Scientist: The target is the DNA polymerase beta domain protein region from Spirochaeta thermophila: MPSAIQRRSFGSLVIYSVDRTLIHRALDDYVKKLQQRPEVEAVVLFGSFNTDRFGVGSDVDILVVVRDTPVPFFDRSAHYRPEEFPVDIDVFVYTVEEVRRGQPLARTALEGGTVLWAREGMDVKALITG

The starting nanobody, numbered sequentially, is: QVQLVESGGGSVQAGGSLRLSCAASGSTFSIHAMGWFRQAPGKEREGVAALIKRNGFTYYANSVKGRFTVSLDNAKNTVYLQMNSLKPEDTALYYCAALVSRKGNGYSAASFAYWGQGTQVTVSA

In silico complex, binder last:
Amino acid sequence: MPSAIQRRSFGSLVIYSVDRTLIHRALDDYVKKLQQRPEVEAVVLFGSFNTDRFGVGSDVDILVVVRDTPVPFFDRSAHYRPEEFPVDIDVFVYTVEEVRRGQPLARTALEGGTVLWAREGMDVKALITG
Amino acid sequence: QVQLVESGGGSVQAGGSLRLSCAASGSTFSIHAMGWFRQAPGKEREGVAALIKRNGFTYYANSVKGRFTVSLDNAKNTVYLQMNSLKPEDTALYYCAALVSRKGNGYSAASFAYWGQGTQVTVSA
């Protein structure tokens, strides 16, 4: 997969920038693959990508909410992350119940994040309001 | 090239508290996350808590949530684990670990490239 970091030269000056269209396309593909996993209930984009502060060296941050999973908590990122992505990506995985119980990272993600997809009937942001 | 040194372990009665410290030296700017892991005799090493340096996000194993707090002192390059309401089940060798690459296994033990030698915590009934 090509990198989303673009390099341009103007004589001796080199400028790096971020191809956000490539990132959005990669997110769409990733979300489609996650939808095929029956335990996945929602996918939320959060962190600096939703802001003007996103740039070269920034990460994409993703919350994946699952109904339930046998995967131990600290192993979940590896199980759900994409095999390839055009920039650095952090994936955080919580069950519906863990979100309801007030896991701090999940609350932060849902308060400021954009829901990329949710399974029919899942109101993922309502999990933190009660 | 990161070196990690744990301290603060010891023996305590159930219900007590301990504060573990992990001093990092070397190429500390390359550290993405700091984690605490533990291993009881005859059991596999398990994750306890982690802190992501860039944004301060923390997460905890369910067994320690509400009792343990991970924190970072950037000026000292030192991560702490405050352990309250200790139980005999918390008895283990506690390791500090540093993650410099986000590729691979996420925040599991396999993703952490640098490890301390461990500090013993013993909680008596």

Colleague: All structures and binding outcomes here are computed predictions, not assay measurements.

Scientist: I'm thinking about Y59F+G104V+G106D+Y107R for the binder. Y59 rests against target F73 and F74, the glycines skim target S77, A78 and R81, and Y107 meets target F92 and hydrogen-bonds to D90. Worth it?

Colleague: Probably not; binding is predicted to fall sharply. No reliable complex emerges, so the loss can't be traced to one substitution. The start remains the working design.

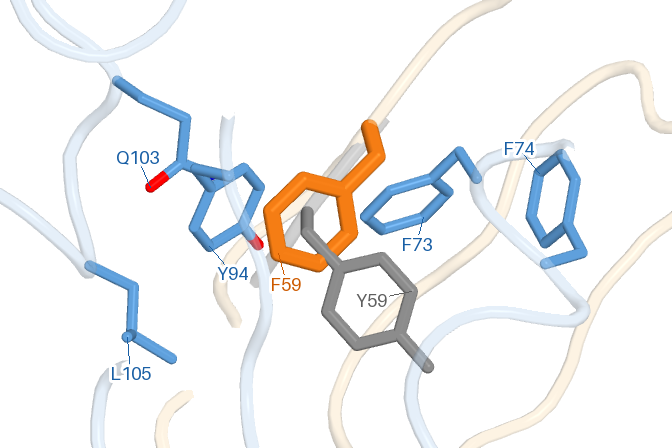
Y59F near target F73, F74 and Y94, with the old side chain gray, the new one orange and target residues blue. Dashes in these pictures mark polar contacts in a single prediction; the discussion ignores those that don't recur across predictions.

Scientist: In CDR2, R54 forms salt bridges with target D59, D61 and D90, while F57 lies against target F46, L105 and T108. Is R54N+F57L better, worse or the same?

Colleague: Better, by prediction, and it becomes the working design. L57 keeps the same partners, while N54 has no stable contact. Binder F37 reaches target F74 and the Y60 backbone bonds to target Q103, though binder R102 loses target D88. Leucine may fit this largely nonpolar patch better, but neither substitution is tested alone.

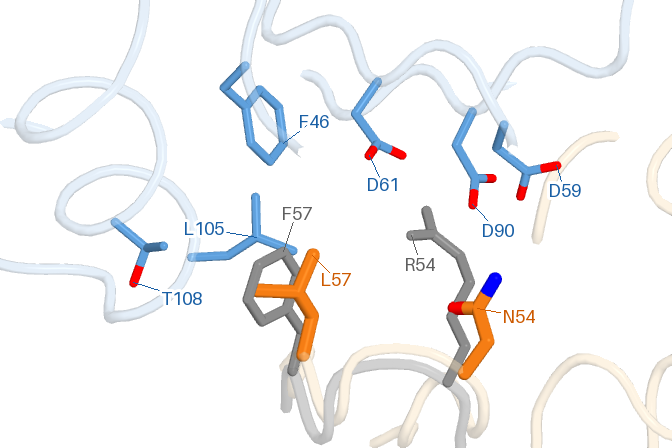
R54N+F57L with target D59, D61, D90, F46, L105 and T108.

Scientist: Binder Y59 now touches target F73, F74, F92, Y94 and L105. Binder S108 contacts target D75 and shares a backbone hydrogen bond with F74. How's binding affected by Y59R+S108G?

Colleague: Very negatively, the prediction says. The binder has no dependable placement. A charge among nonpolar side chains could be costly, and glycine could loosen CDR3.

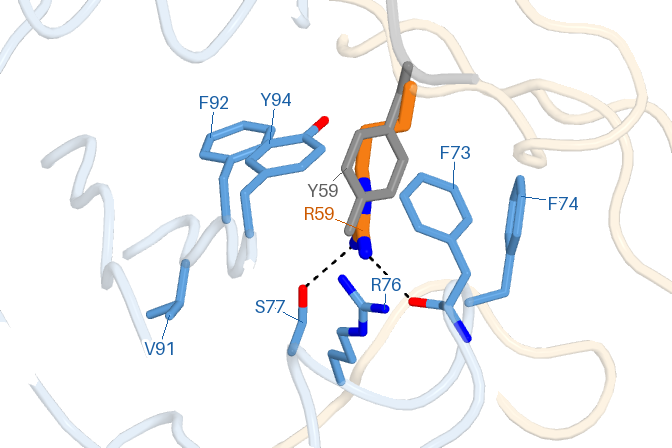
Y59R among target F73, F74, F92 and Y94.

Scientist: Estimate whether I52H+L57N+G104Q+G106S improves, impairs or maintains binding. I52 sits on target F92, L57 on target F46, L105 and T108, and the glycines graze target S77, A78 and R81.

Colleague: It likely impairs it severely. The modelled arrangement is uncertain, but making two hydrophobic contacts polar plausibly contributes.

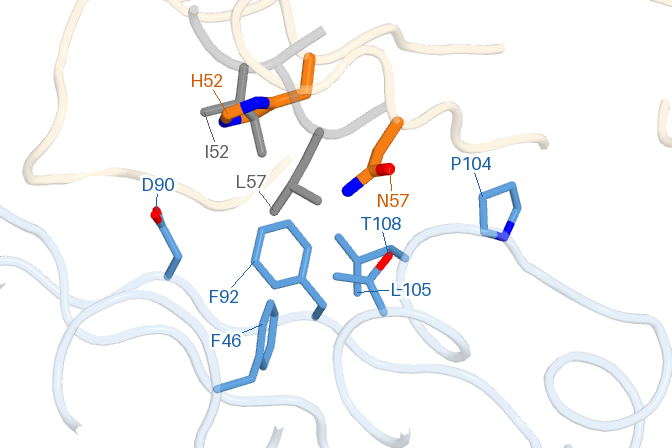
I52H+L57N beside target F46, F92, L105 and T108.

Scientist: Does G106S alone reduce affinity? That CDR3 glycine only brushes target S77, A78 and R81.

Colleague: Yes, predicted affinity drops steeply. No convincing complex forms despite so small an addition, suggesting the loop relies on glycine's size or backbone freedom.

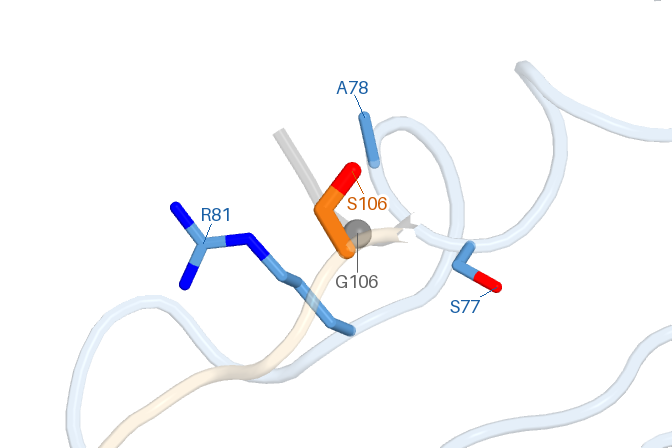
G106S beside target S77, A78 and R81.

Scientist: H32, in CDR1, hydrogen-bonds to target D90. What is the expected outcome of H32R?

Colleague: Probably much diminished binding, with no trustworthy geometry. Arginine complements aspartate in charge, but may be too long for this spot.

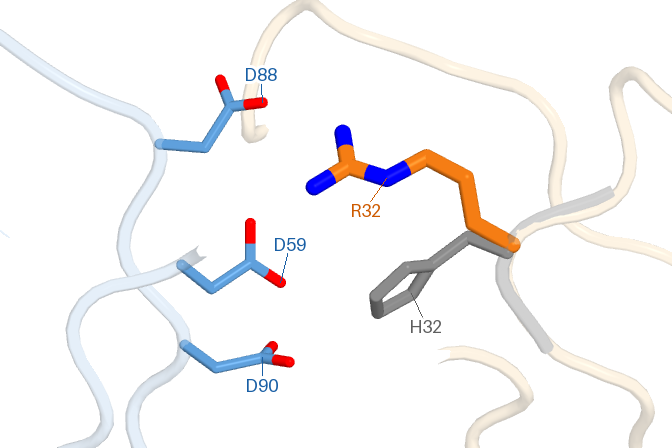
H32R laid onto the earlier design's pose, near target D59, D88 and D90.

Scientist: A109, in CDR3, has no lasting contact with the target. Is A109V worth it?

Colleague: Probably not; a large fall in binding is predicted. The complex is uncertain, and contacts don't explain why. Branched valine might disturb the loop's shape.

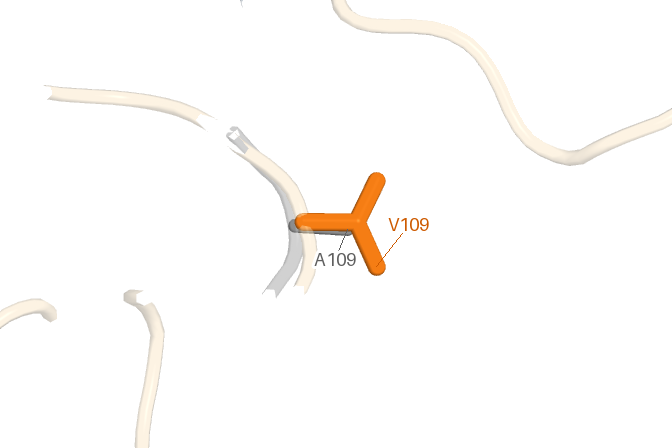
A109V, with no target residue close enough to draw.

Scientist: None of binder F29, K53, N54 and S111 steadily touches the target. Is F29S+K53R+N54R+S111A better, worse or the same?

Colleague: Better, as computed, so all four enter the working design. The restored R54 again pairs with target D59, D61 and D90, while binder Y59 loses target F92 and Y94. The other three still lack stable contacts, so charge pairing is the likeliest explanation, though it isn't isolated.

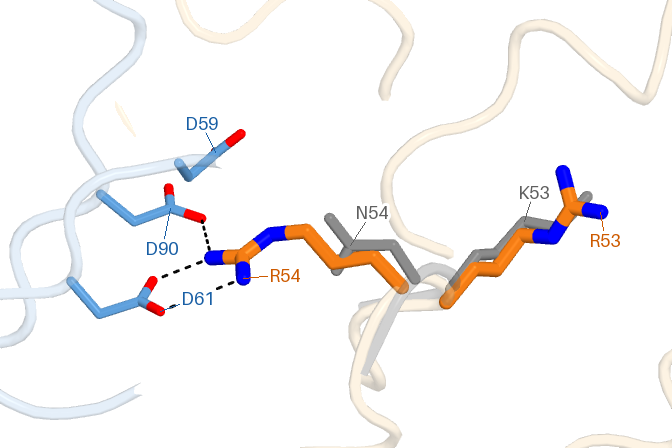
K53R+N54R with target D59, D61 and D90.

Scientist: How's binding affected by Y59A+G106L? Y59 leans on target F73, F74 and L105, and G106 lightly meets target S77, A78 and R81.

Colleague: Negatively, with a large predicted loss. No clear binding mode remains. Alanine could leave a hydrophobic gap, and leucine replaces an already sensitive glycine.

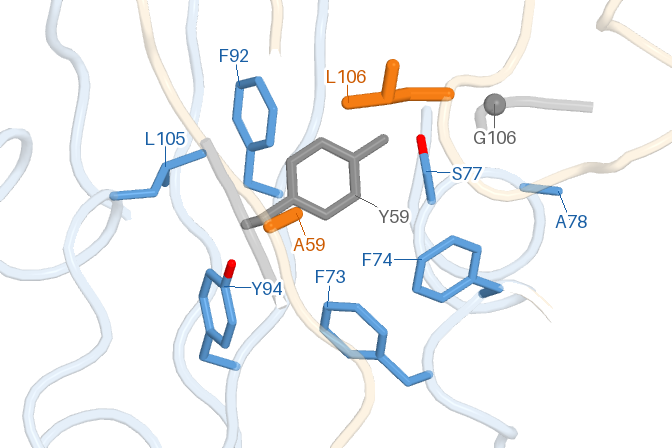
Y59A+G106L with target F73, F74, S77, A78 and L105.

Scientist: Estimate the effect of T58I+Y59F+G106L+A109P. Y59 and G106 have those same neighbours, T58 skims target P104 and L105, and A109 now grazes target D75.

Colleague: It likely impairs binding greatly. There are no reliable contacts to interpret, though losing glycine and adding rigid proline could distort CDR3.

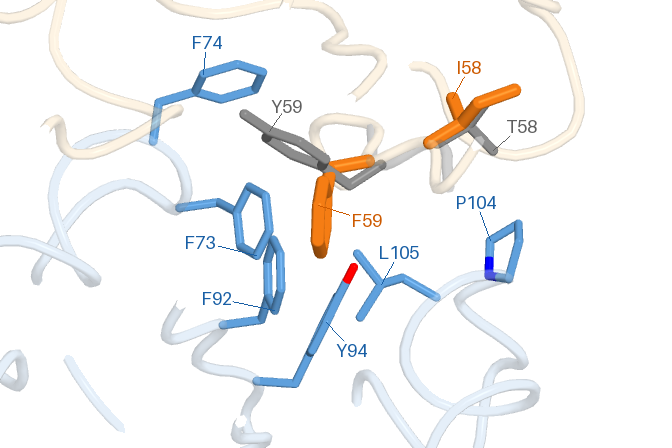
T58I+Y59F laid onto the earlier design's pose, near target F73, F74, P104 and L105.

Scientist: Does K103Y+Y107F reduce affinity? K103 just reaches target R81, while Y107 lies against target D90 and F92, hydrogen-bonding to the aspartate.

Colleague: Yes, modelled affinity falls a long way, and the binder's placement is unresolved. Phenylalanine lacks the hydroxyl for that bond, although K103Y may also contribute.

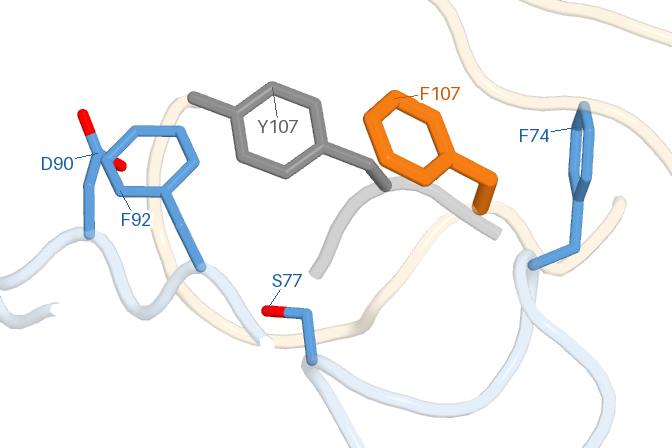
Y107F near target F74, S77, D90 and F92.

Scientist: What is the expected outcome of A33V+L57F+V100T+A110G? Of these, only L57 consistently touches the target, at F46, L105 and T108.

Colleague: Probably far weaker predicted binding. The binder shifts, leaving all four new residues without stable contacts. Binder H32, Y59 and K65 lose target D90, L105 and R101, respectively. Phenylalanine reaches the patch in the starting design, so the other substitutions may help drive the shift.

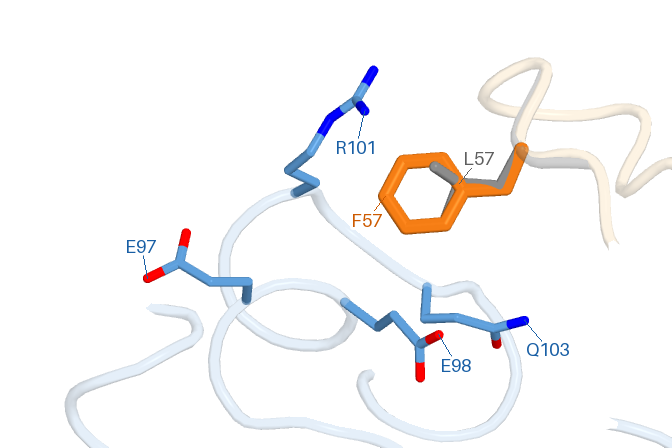
L57F with the old binder laid onto the new pose, near target E97, E98, R101 and Q103.

Scientist: I'm thinking about N105S+Y107F. N105 brushes target A78, and Y107 has its bond to target D90 and contact with F92. Worth it?

Colleague: Probably not; binding is predicted to fall heavily. S105 grazes target R81, and F107 keeps target F92 but loses D90. Binder Y59 regains target F92 and Y94 without rescuing the design. Both Y107F variants point to the hydroxyl mattering, though neither isolates it.

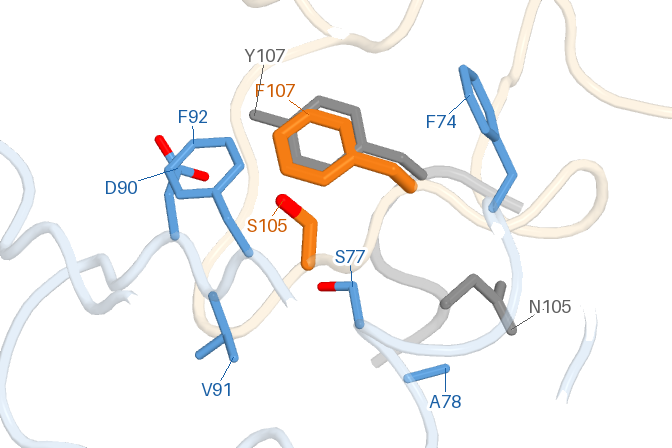
N105S+Y107F with target A78, D90 and F92.

Scientist: Is G106Q better, worse or the same, given the glycine's faint contact with target S77, A78 and R81?

Colleague: Much worse, by prediction. Glutamine only skims those same residues, while binder H32, L57 and N62 lose their links to target D90, T108 and E98, respectively. The disturbance seems to spread across the interface.

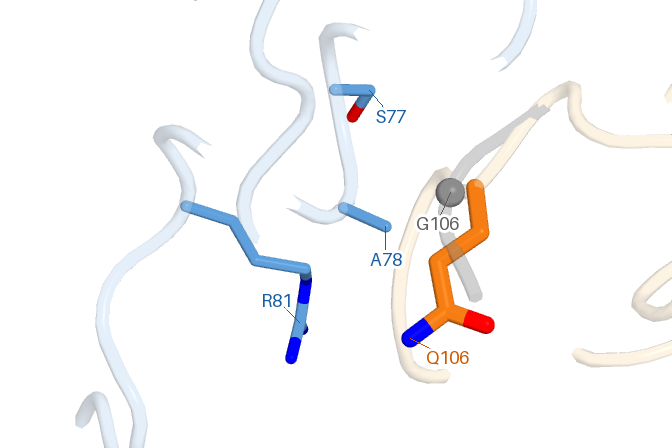
G106Q beside target S77, A78 and R81.

Scientist: How's binding affected by Y59M? The tyrosine sits against target F73, F74 and L105.

Colleague: Positively, with a large predicted gain, and it joins the working design. M59 keeps those partners and adds target F92. Its flexible, nonpolar chain probably settles among the rings better than rigid tyrosine does.

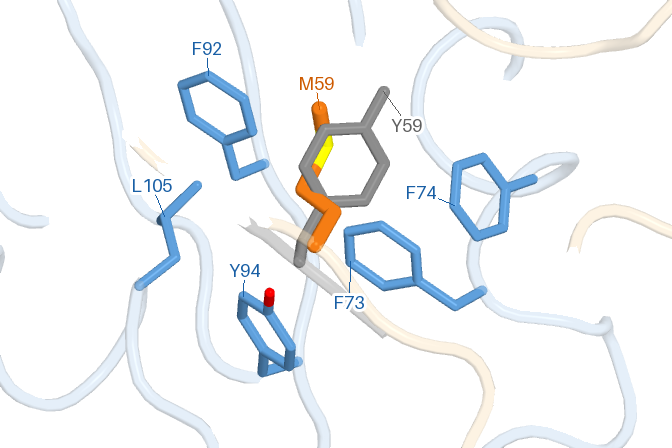
Y59M among target F73, F74, F92, Y94 and L105.

Scientist: Estimate whether R54L+G106D improves, impairs or maintains binding. R54 pairs with target D59, D61 and D90, and G106 grazes target S77, A78 and R81.

Colleague: It likely impairs predicted binding, so neither is kept. D106 nestles against target S77 and A78 and forms a salt bridge with R81, and binder G104 and N105 gain hydrogen bonds. But L54 has no stable partner, and binder R102 loses target D59. Those lost charge pairs may outweigh the gains.

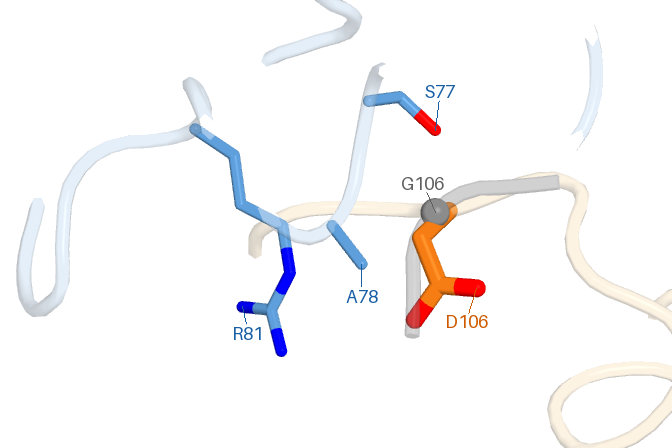
G106D beside target S77, A78 and R81.

Scientist: Which design comes out best overall?

Colleague: The one carrying F29S+K53R+F57L+Y59M+S111A, with a confidently modelled interface and far better predicted binding than the start: QVQLVESGGGSVQAGGSLRLSCAASGSTSSIHAMGWFRQAPGKEREGVAALIRRNGLTMYANSVKGRFTVSLDNAKNTVYLQMNSLKPEDTALYYCAALVSRKGNGYSAAAFAYWGQGTQVTVSA

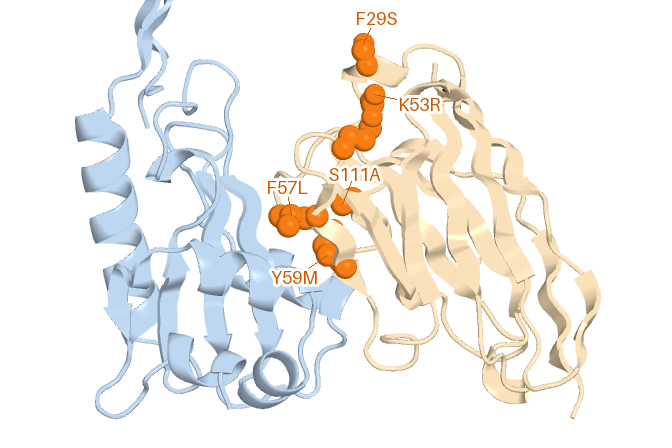
The whole final complex, with the target pale blue, the binder pale orange and side chains that differ from the start as orange spheres.

Scientist: What does this target want from a binder?

Colleague: The predictions favor nonpolar CDR2 side chains on its hydrophobic surface: A50 on target F74, I52 on target F92, and L57 on target F46, L105 and T108. The clearest gain is methionine at binder position 59, among target F73, F74, F92 and L105.

At the target's acidic cluster of D59, D61 and D90, they favor positive charge from binder R54 and R102, with hydrogen bonds from binder H32 and Y107. Further hydrogen bonds link binder N62 to target E98 and Q103, and binder K65 and S108 to the target backbone at R101 and F74.

They also favor keeping binder G106 and A109, since serine or glutamine at 106 and valine at 109 each cost heavily alone, as does H32R. Less certainly, because these come only in combinations, they argue against polar replacements at 52 and 57, arginine or alanine at 59, and removing the hydroxyl of Y107.